# Side-chain requirements at the interface of a minibinder with BioD

The surface covered by the binder comprised several loops and short helical stretches of the ATP-dependent dethiobiotin synthetase BioD from Planctomycetia, mixing aliphatic side chains with a tyrosine, acidic groups and exposed backbone. All structures and effects described here came from computational prediction, and none was confirmed by experiment.

Target sequence: MLFVTGTDTAVGKTHAATVLLHELQRLGFQVGVYKPVCSGAEIDAADAVAPASAQQYFWSDIRRLQRACALPATITDICPQRFLAPLAPNVAAAAEGRQVDDDLLSGGLDAWQNRCEFMLIEGAGGLYCPLSDRSTVFDLLQQLNCPVIVVAGNRLGVISHTRMTVELLRQSGRSVAGIILNEIVPPDPGDDDVSRSGNALQLQKWLPEIPLLQIGWNGTHLQSADCRLSVQEWLTATAAAAAHCWKTRMNTEVDARS

Starting minibinder, 83 residues: MSKKFPKSVFGNPDDEEAENHDNALKNGKDNPDAQEGLTELIKKFATPERKKELHKYIEELKEEAEEEGDEEQIEFYEKLLKL

Folding the sequences together gives this model.
Amino acid sequence: MLFVTGTDTAVGKTHAATVLLHELQRLGFQVGVYKPVCSGAEIDAADAVAPASAQQYFWSDIRRLQRACALPATITDICPQRFLAPLAPNVAAAAEGRQVDDDLLSGGLDAWQNRCEFMLIEGAGGLYCPLSDRSTVFDLLQQLNCPVIVVAGNRLGVISHTRMTVELLRQSGRSVAGIILNEIVPPDPGDDDVSRSGNALQLQKWLPEIPLLQIGWNGTHLQSADCRLSVQEWLTATAAAAAHCWKTRMNTEVDARS
Amino acid sequence: MSKKFPKSVFGNPDDEEAENHDNALKNGKDNPDAQEGLTELIKKFATPERKKELHKYIEELKEEAEEEGDEEQIEFYEKLLKL
């Protein structure tokens, strides 16, 4: 298992997860995708005027993960708990007269048994984002106890937000496998490279022991921010750690269910 | 008939899902999360035509709350009708 979390909402977590998934699949890994809970449904413009029985909701994050995944997977396999309102999942669930099922947050992974080498799990918002009335992303991360990828949006405040996220993970004993610095603003010809490298250099200065990778604006590949880091070697090592955690979980969950 | 949540508002064909939305609406005074979530659902998904249908239903629910003297439920419905 490999958990992708963000420093905040709107940092491009889903984009970074799909790029990471494509890179892993290009190396031949069989990777499942999972989002424990999703809120904020959309309707295609053509469906907005249709009768209610003809309308179909979609969730952008789930659709993107499904399209990026080489393995066959249903929307329910990827995200068993889906809600309409563009709010925190616990609030969105209440509007539908529902509650988020805490056991299903991790239990939904069982649908992937014997279907993949490991799971790529995308969180919601940042670490303290509520998933239910009782649990945050951080609570789920501690339960899963797997390597974590931190996606950071390259904008004002990224140094502080990334350090707070990483410090919280480290203090909890979580393994931070890497940081992905994602470009979230279109490039401006002239000074773009200098502006983007400034935050990468500061992240390397303040977090020198964590691998730092980058995704350019609408980029489709991971780039190393550190010339000493091979992206392929990092992907291979990260996949090995993720596969170990996945195998351990599947053996433990089978025994616990007796 | 007029006592059922209008399925056309949120584009949900499942009877169980419609009942869940209806329960959230009828019990909304006691659940601030449901109040916030229903507000955002109406703002995002209710077209003028769907909103008109929902408002008719909410007016009926408000009349029932007025008969029962449920001032908190009346206030909640009045907030939704302003959307």

Each mutant was made from, and compared with, the running best, which was initially the starting design.

## Helix 2 and its flanking segments

E36Q was predicted to leave the binder about as potent as the running best, and was not retained. In helix 2, both glutamate and glutamine rested against target Leu87 and Val91, suggesting that this nonpolar contact depended little on the charge at the tip of the side chain.

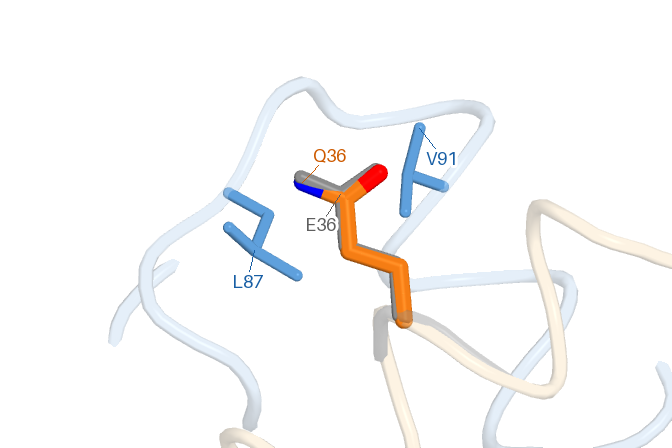
E36Q beside target Leu87 and Val91, with the old side chain in gray, the new one in orange and target residues in blue. In every panel, a dashed line is a polar contact in that particular model; the discussion ignores those that don't recur across predictions.

With N20D+E36D, predicted affinity was lowered. Binder Asn20, in helix 1, had only grazed target Glu96, Gly97 and Arg98, and the mutant could not be placed reliably on the target. Asp20 may have been repelled by target Glu96, or the shorter Asp36 may have lost reach toward target Leu87 and Val91.

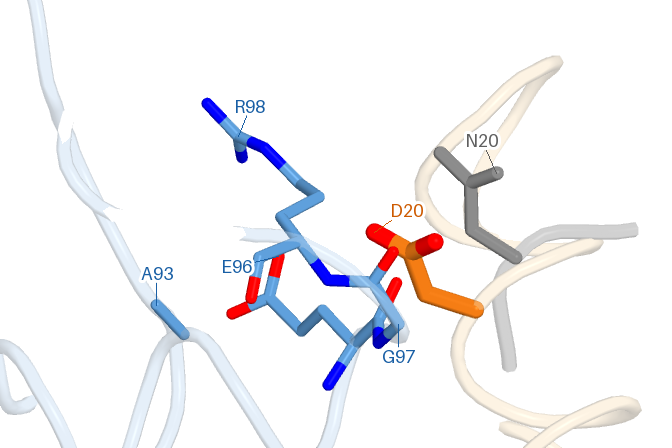
N20D, laid onto the earlier design's pose, near target Glu96, Gly97 and Arg98.

Carrying N12K+F45Y, the binder was impaired in modeled binding and had no dependable pose. Its loop residue Asn12 had scarcely reached target Ala52, whereas Phe45 of helix 2 had nestled among target Ala41, Ile43, Tyr57 and Leu84. An added hydroxyl might have suited that largely nonpolar pocket poorly, although the lysine could also have been responsible.

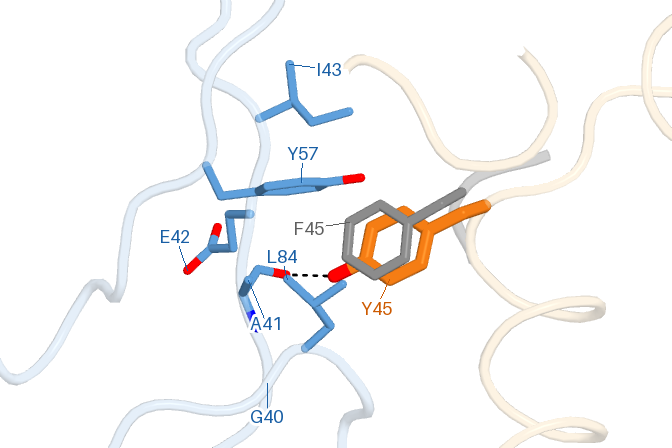
F45Y among target Ala41, Ile43, Tyr57 and Leu84.

The effect of K7D was to reduce predicted binding. Binder Lys7 lay in the N-terminal loop without a persistent target contact, so the contacts did not explain why reversing its charge left the complex uncertain.

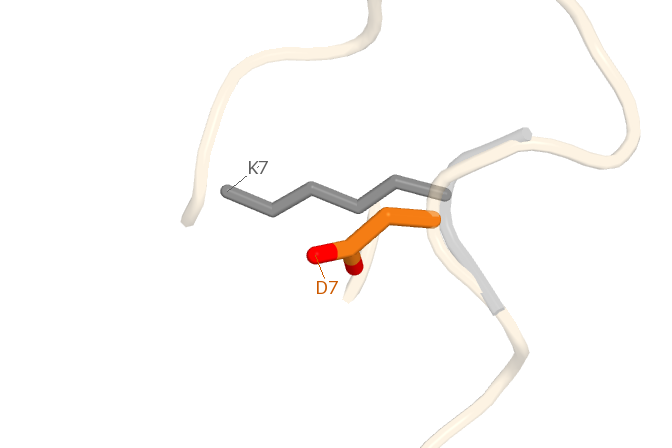
K7D, with no target residue close enough to be drawn.

When A24V+N31Q+F45H was modeled, it appeared to impair binding, and no reliable arrangement emerged. In helix 1, binder Ala24 had lain against target Ala95, while the loop residue Asn31 had brushed target Ala94. Valine may have crowded the former contact, or the more polar histidine may have replaced Phe45 poorly; the effects could not be separated.

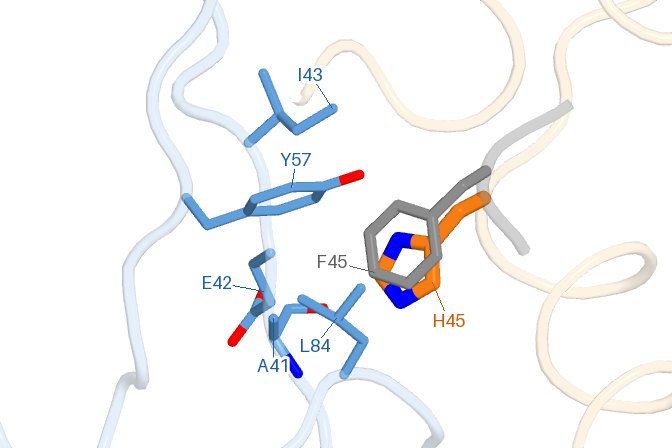
F45H beside target Ala41, Ile43, Tyr57 and Leu84.

K7F+K44I+F45G was expected to render the binder less potent, and its placement was again uncertain. Binder Lys44 had hydrogen-bonded to the backbone of target Ala41 and leaned on target Pro86. Isoleucine could not supply that side-chain bond, and glycine removed the neighboring ring while favoring helices poorly. Either was a plausible cause, and the contribution of binder Phe7 was unknown.

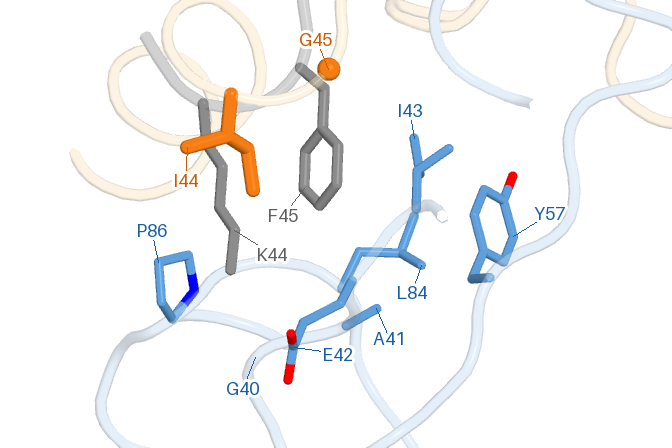
F45G and K44I near target Ala41, Ile43, Tyr57, Leu84 and Pro86.

For D33W, computed affinity fell. Binder Asp33, early in helix 2, had contacted target Val91 close to the like charge of target Asp133. Tryptophan removed that potential repulsion but gave no trustworthy pose, perhaps because the indole was too bulky or because aspartate had stabilized the start of the helix.

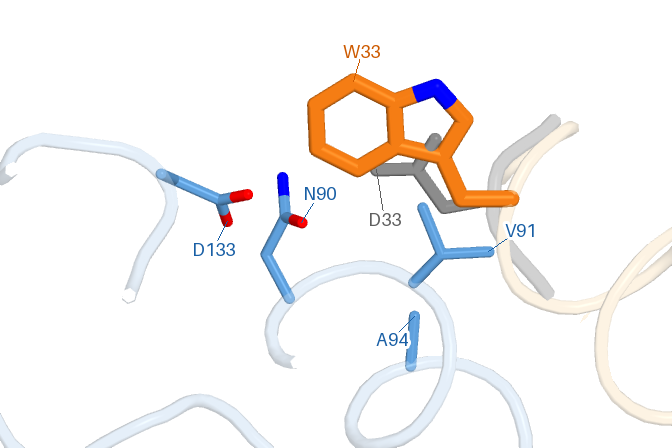
D33W near target Asn90, Val91, Ala94 and Asp133.

With F45R alone, the binder was weakened in predicted binding and lacked a well-defined pose. This mutant isolated binder position 45 and suggested that a flexible, charged side chain could not stand in for the phenyl ring between target Ala41, Ile43, Tyr57 and Leu84.

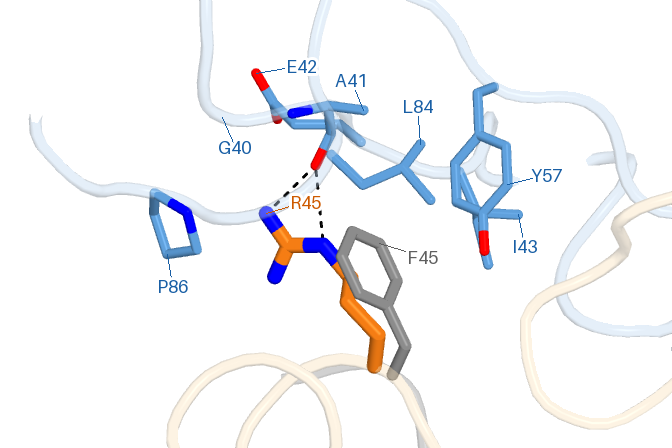
F45R among target Ala41, Ile43, Tyr57 and Leu84.

E36Q+E40A boosted predicted binding and became the running best. Binder Gln36 still touched target Leu87 and Val91, Ala40 kept the contact with target Leu87, and Asn20 now settled against target Gly97. Because E36Q alone had been neutral, the gain pointed to E40A, by itself or together with the glutamine. A small, helix-favoring side chain probably suited the leucine better than a carboxylate did.

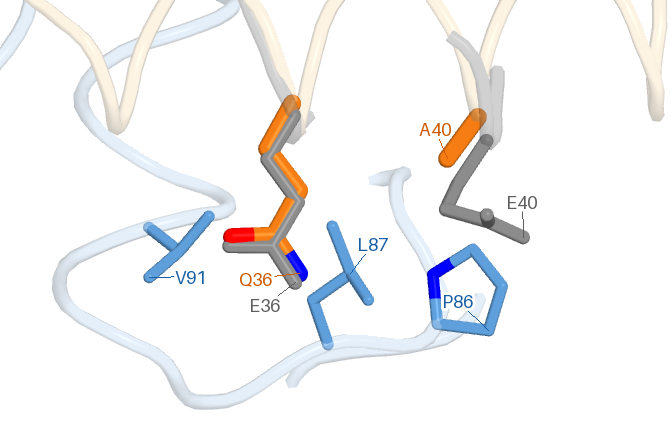
E36Q and E40A facing target Pro86, Leu87 and Val91.

## The N-terminal loop and the surrounding helices

G11I appeared to enhance binding in the model and was carried forward. Binder Gly11 had offered a backbone hydrogen bond to target Tyr57. Isoleucine kept it and added packing against target Ile43, Gln55 and Tyr57, which plausibly outweighed the loss of a contact between binder Asn12 and target Ser53.

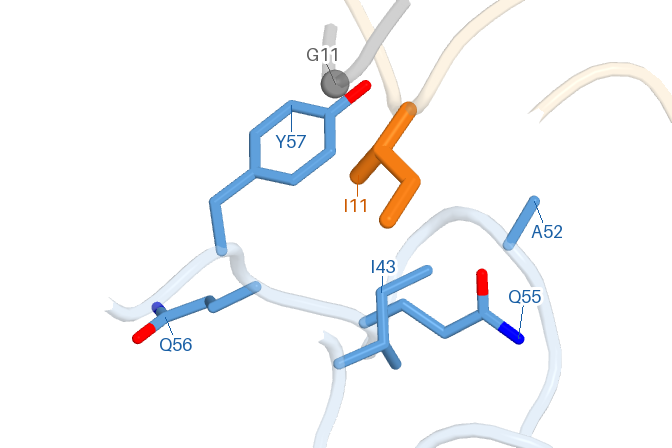
G11I beside target Ile43, Gln55 and Tyr57.

L38Q+F45L+R50Y was predicted to render the binder far less potent than the running best, with no credible pose. Binder Leu38, in helix 2, had covered target Ala95, and Arg50, in helix 3, had only skimmed target Ala52 and Gln55. Making position 38 polar while shrinking position 45 may have weakened two hydrophobic contacts at once, but no single substitution could be blamed.

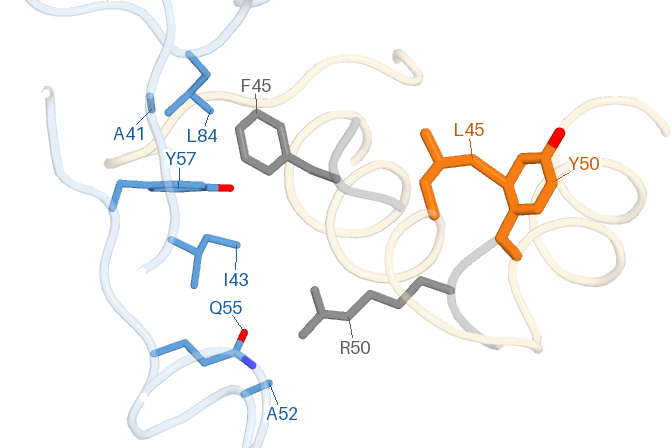
F45L and R50Y, laid onto the earlier design's pose, near target Ala41, Ile43, Ala52, Gln55, Tyr57 and Leu84.

With G28A, predicted affinity was raised, and this mutant became the running best. Neither residue at this helix 1 position held a lasting target contact, so the benefit was presumably indirect, perhaps through a firmer helix. Elsewhere, binder Ala24 gained packing against target Glu96, and binder Arg50 formed a hydrogen bond to the backbone of target Ala50.

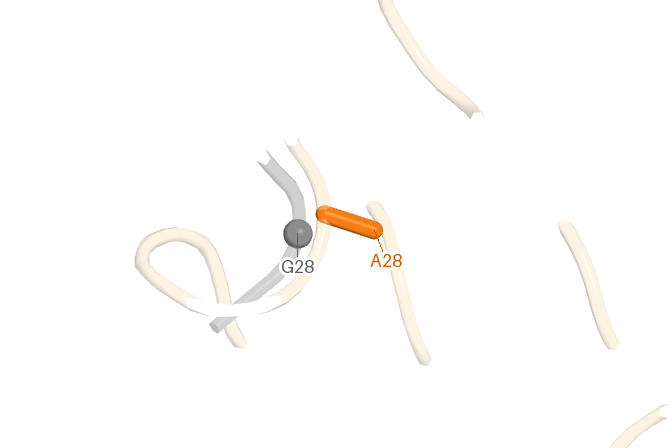
G28A, with no target residue near enough to be shown.

Carrying S8E+V9L+I11G, the binder was improved in modeled binding, and all three substitutions were kept. Binder Ser8 and Val9 had made only glancing contact with target Ala52. Glu8 now lay against target Ala52 and Ser53, and the backbone of Leu9 hydrogen-bonded to target Tyr57. Position 11 gave up its own bond to that tyrosine and its packing, by then against target Ala52, and merely grazed target Tyr57 and Leu84.

Binder His21 also gained a backbone-to-backbone hydrogen bond with target Glu96, and Arg50 a bond to target Tyr57, while Asn12 lost its contacts with target Arg82, Leu84 and Glu96. The loop seemed to have resettled as a unit, so the result did not show that glycine itself was preferable to isoleucine.

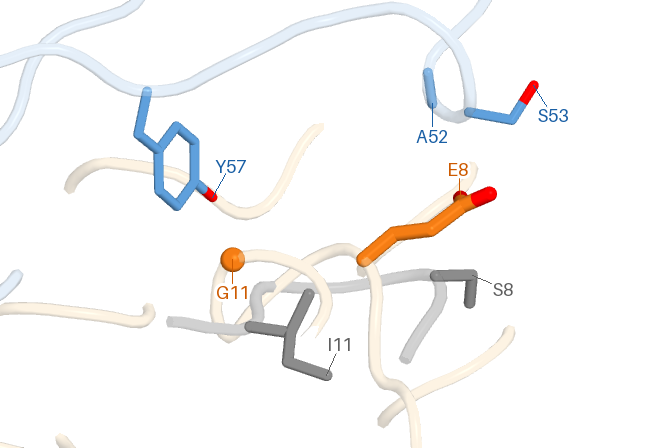
I11G and S8E near target Ala52, Ser53 and Tyr57.

## Helix 3 and the central contacts

E49I reduced predicted binding and was set aside. Neither side chain at this helix 3 position engaged the target consistently, leaving the result unexplained by contacts. A β-branched, hydrophobic residue may simply have suited the helix less well.

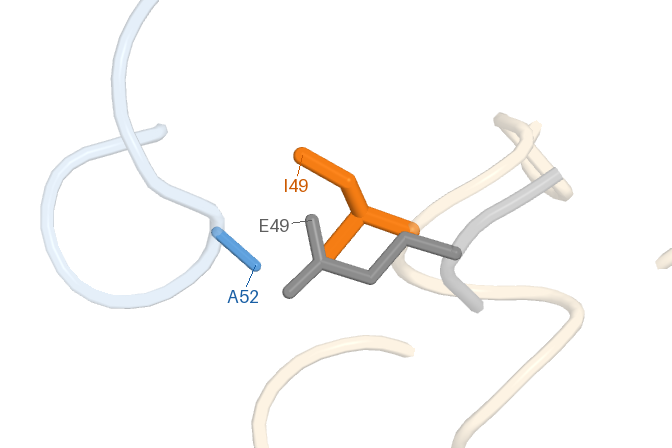
E49I in the vicinity of target Ala52.

In the model, N20T+F45L appeared to impair binding severely. Binder Thr20 kept the contact with target Gly97 and added a hydrogen bond to the backbone of target Glu96. Binder Leu45 still met target Ala41 and Tyr57 but exchanged Ile43 for Leu84, and the adjacent Lys44 lost its bond to the backbone of target Ala41. New contacts from binder Leu9 to target Ala52, and from binder Asn12 to target Arg82 and Leu84, did not compensate. Leucine may have filled the pocket less well than the ring, although a cost from threonine could not be excluded.

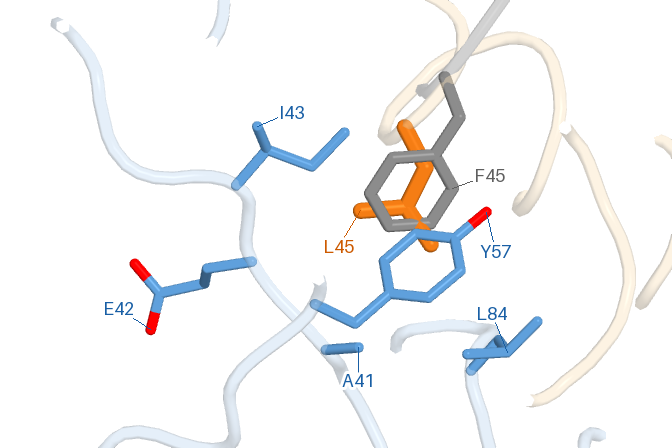
F45L among target Ala41, Ile43, Tyr57 and Leu84.

## Requirements of the target surface

The best design overall carried S8E+V9L+G28A+E36Q+E40A, with glycine restored at position 11. It was predicted to bind far better than the starting design, through a confidently modeled interface.

Final sequence: MSKKFPKELFGNPDDEEAENHDNALKNAKDNPDAQQGLTALIKKFATPERKKELHKYIEELKEEAEEEGDEEQIEFYEKLLKL

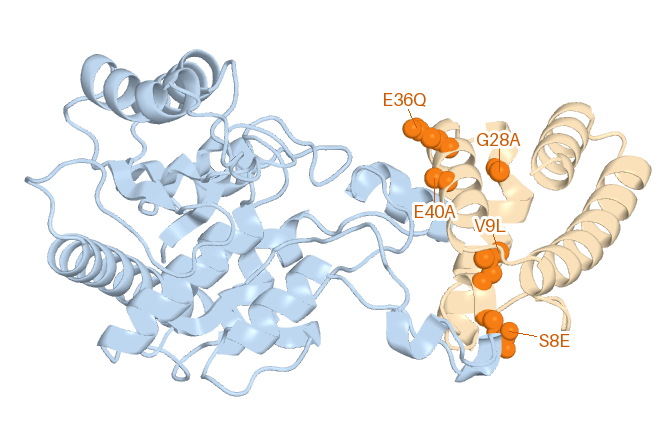
The final complex, with the target in pale blue, the binder in pale orange and side chains that differ from the start as orange spheres.

The predictions favored phenylalanine at binder position 45, against target Ala41, Ile43 and Tyr57, with Lys44 bonding to the backbone of target Ala41. Every mutant that replaced this phenylalanine fared worse, although only arginine was tested alone. Binder Ala34, Leu38 and Leu41 supplied nonpolar cover for target Ala94, Ala95 and Leu84, respectively. Beside target Leu87, the models preferred a small, uncharged residue at binder position 40, paired with glutamine at 36.

At the margins, the favored arrangement placed binder Glu8 against target Ala52 and Ser53, directed hydrogen bonds from the Leu9 backbone and Arg50 to target Tyr57, and set binder His21 and Asn20 against target Glu96 and Gly97. Away from the target, alanine was preferred to glycine at binder position 28. The predictions argued against arginine at binder position 45, tryptophan at 33, aspartate at 7 and isoleucine at 49, even though the last two positions made no steady contact with the target.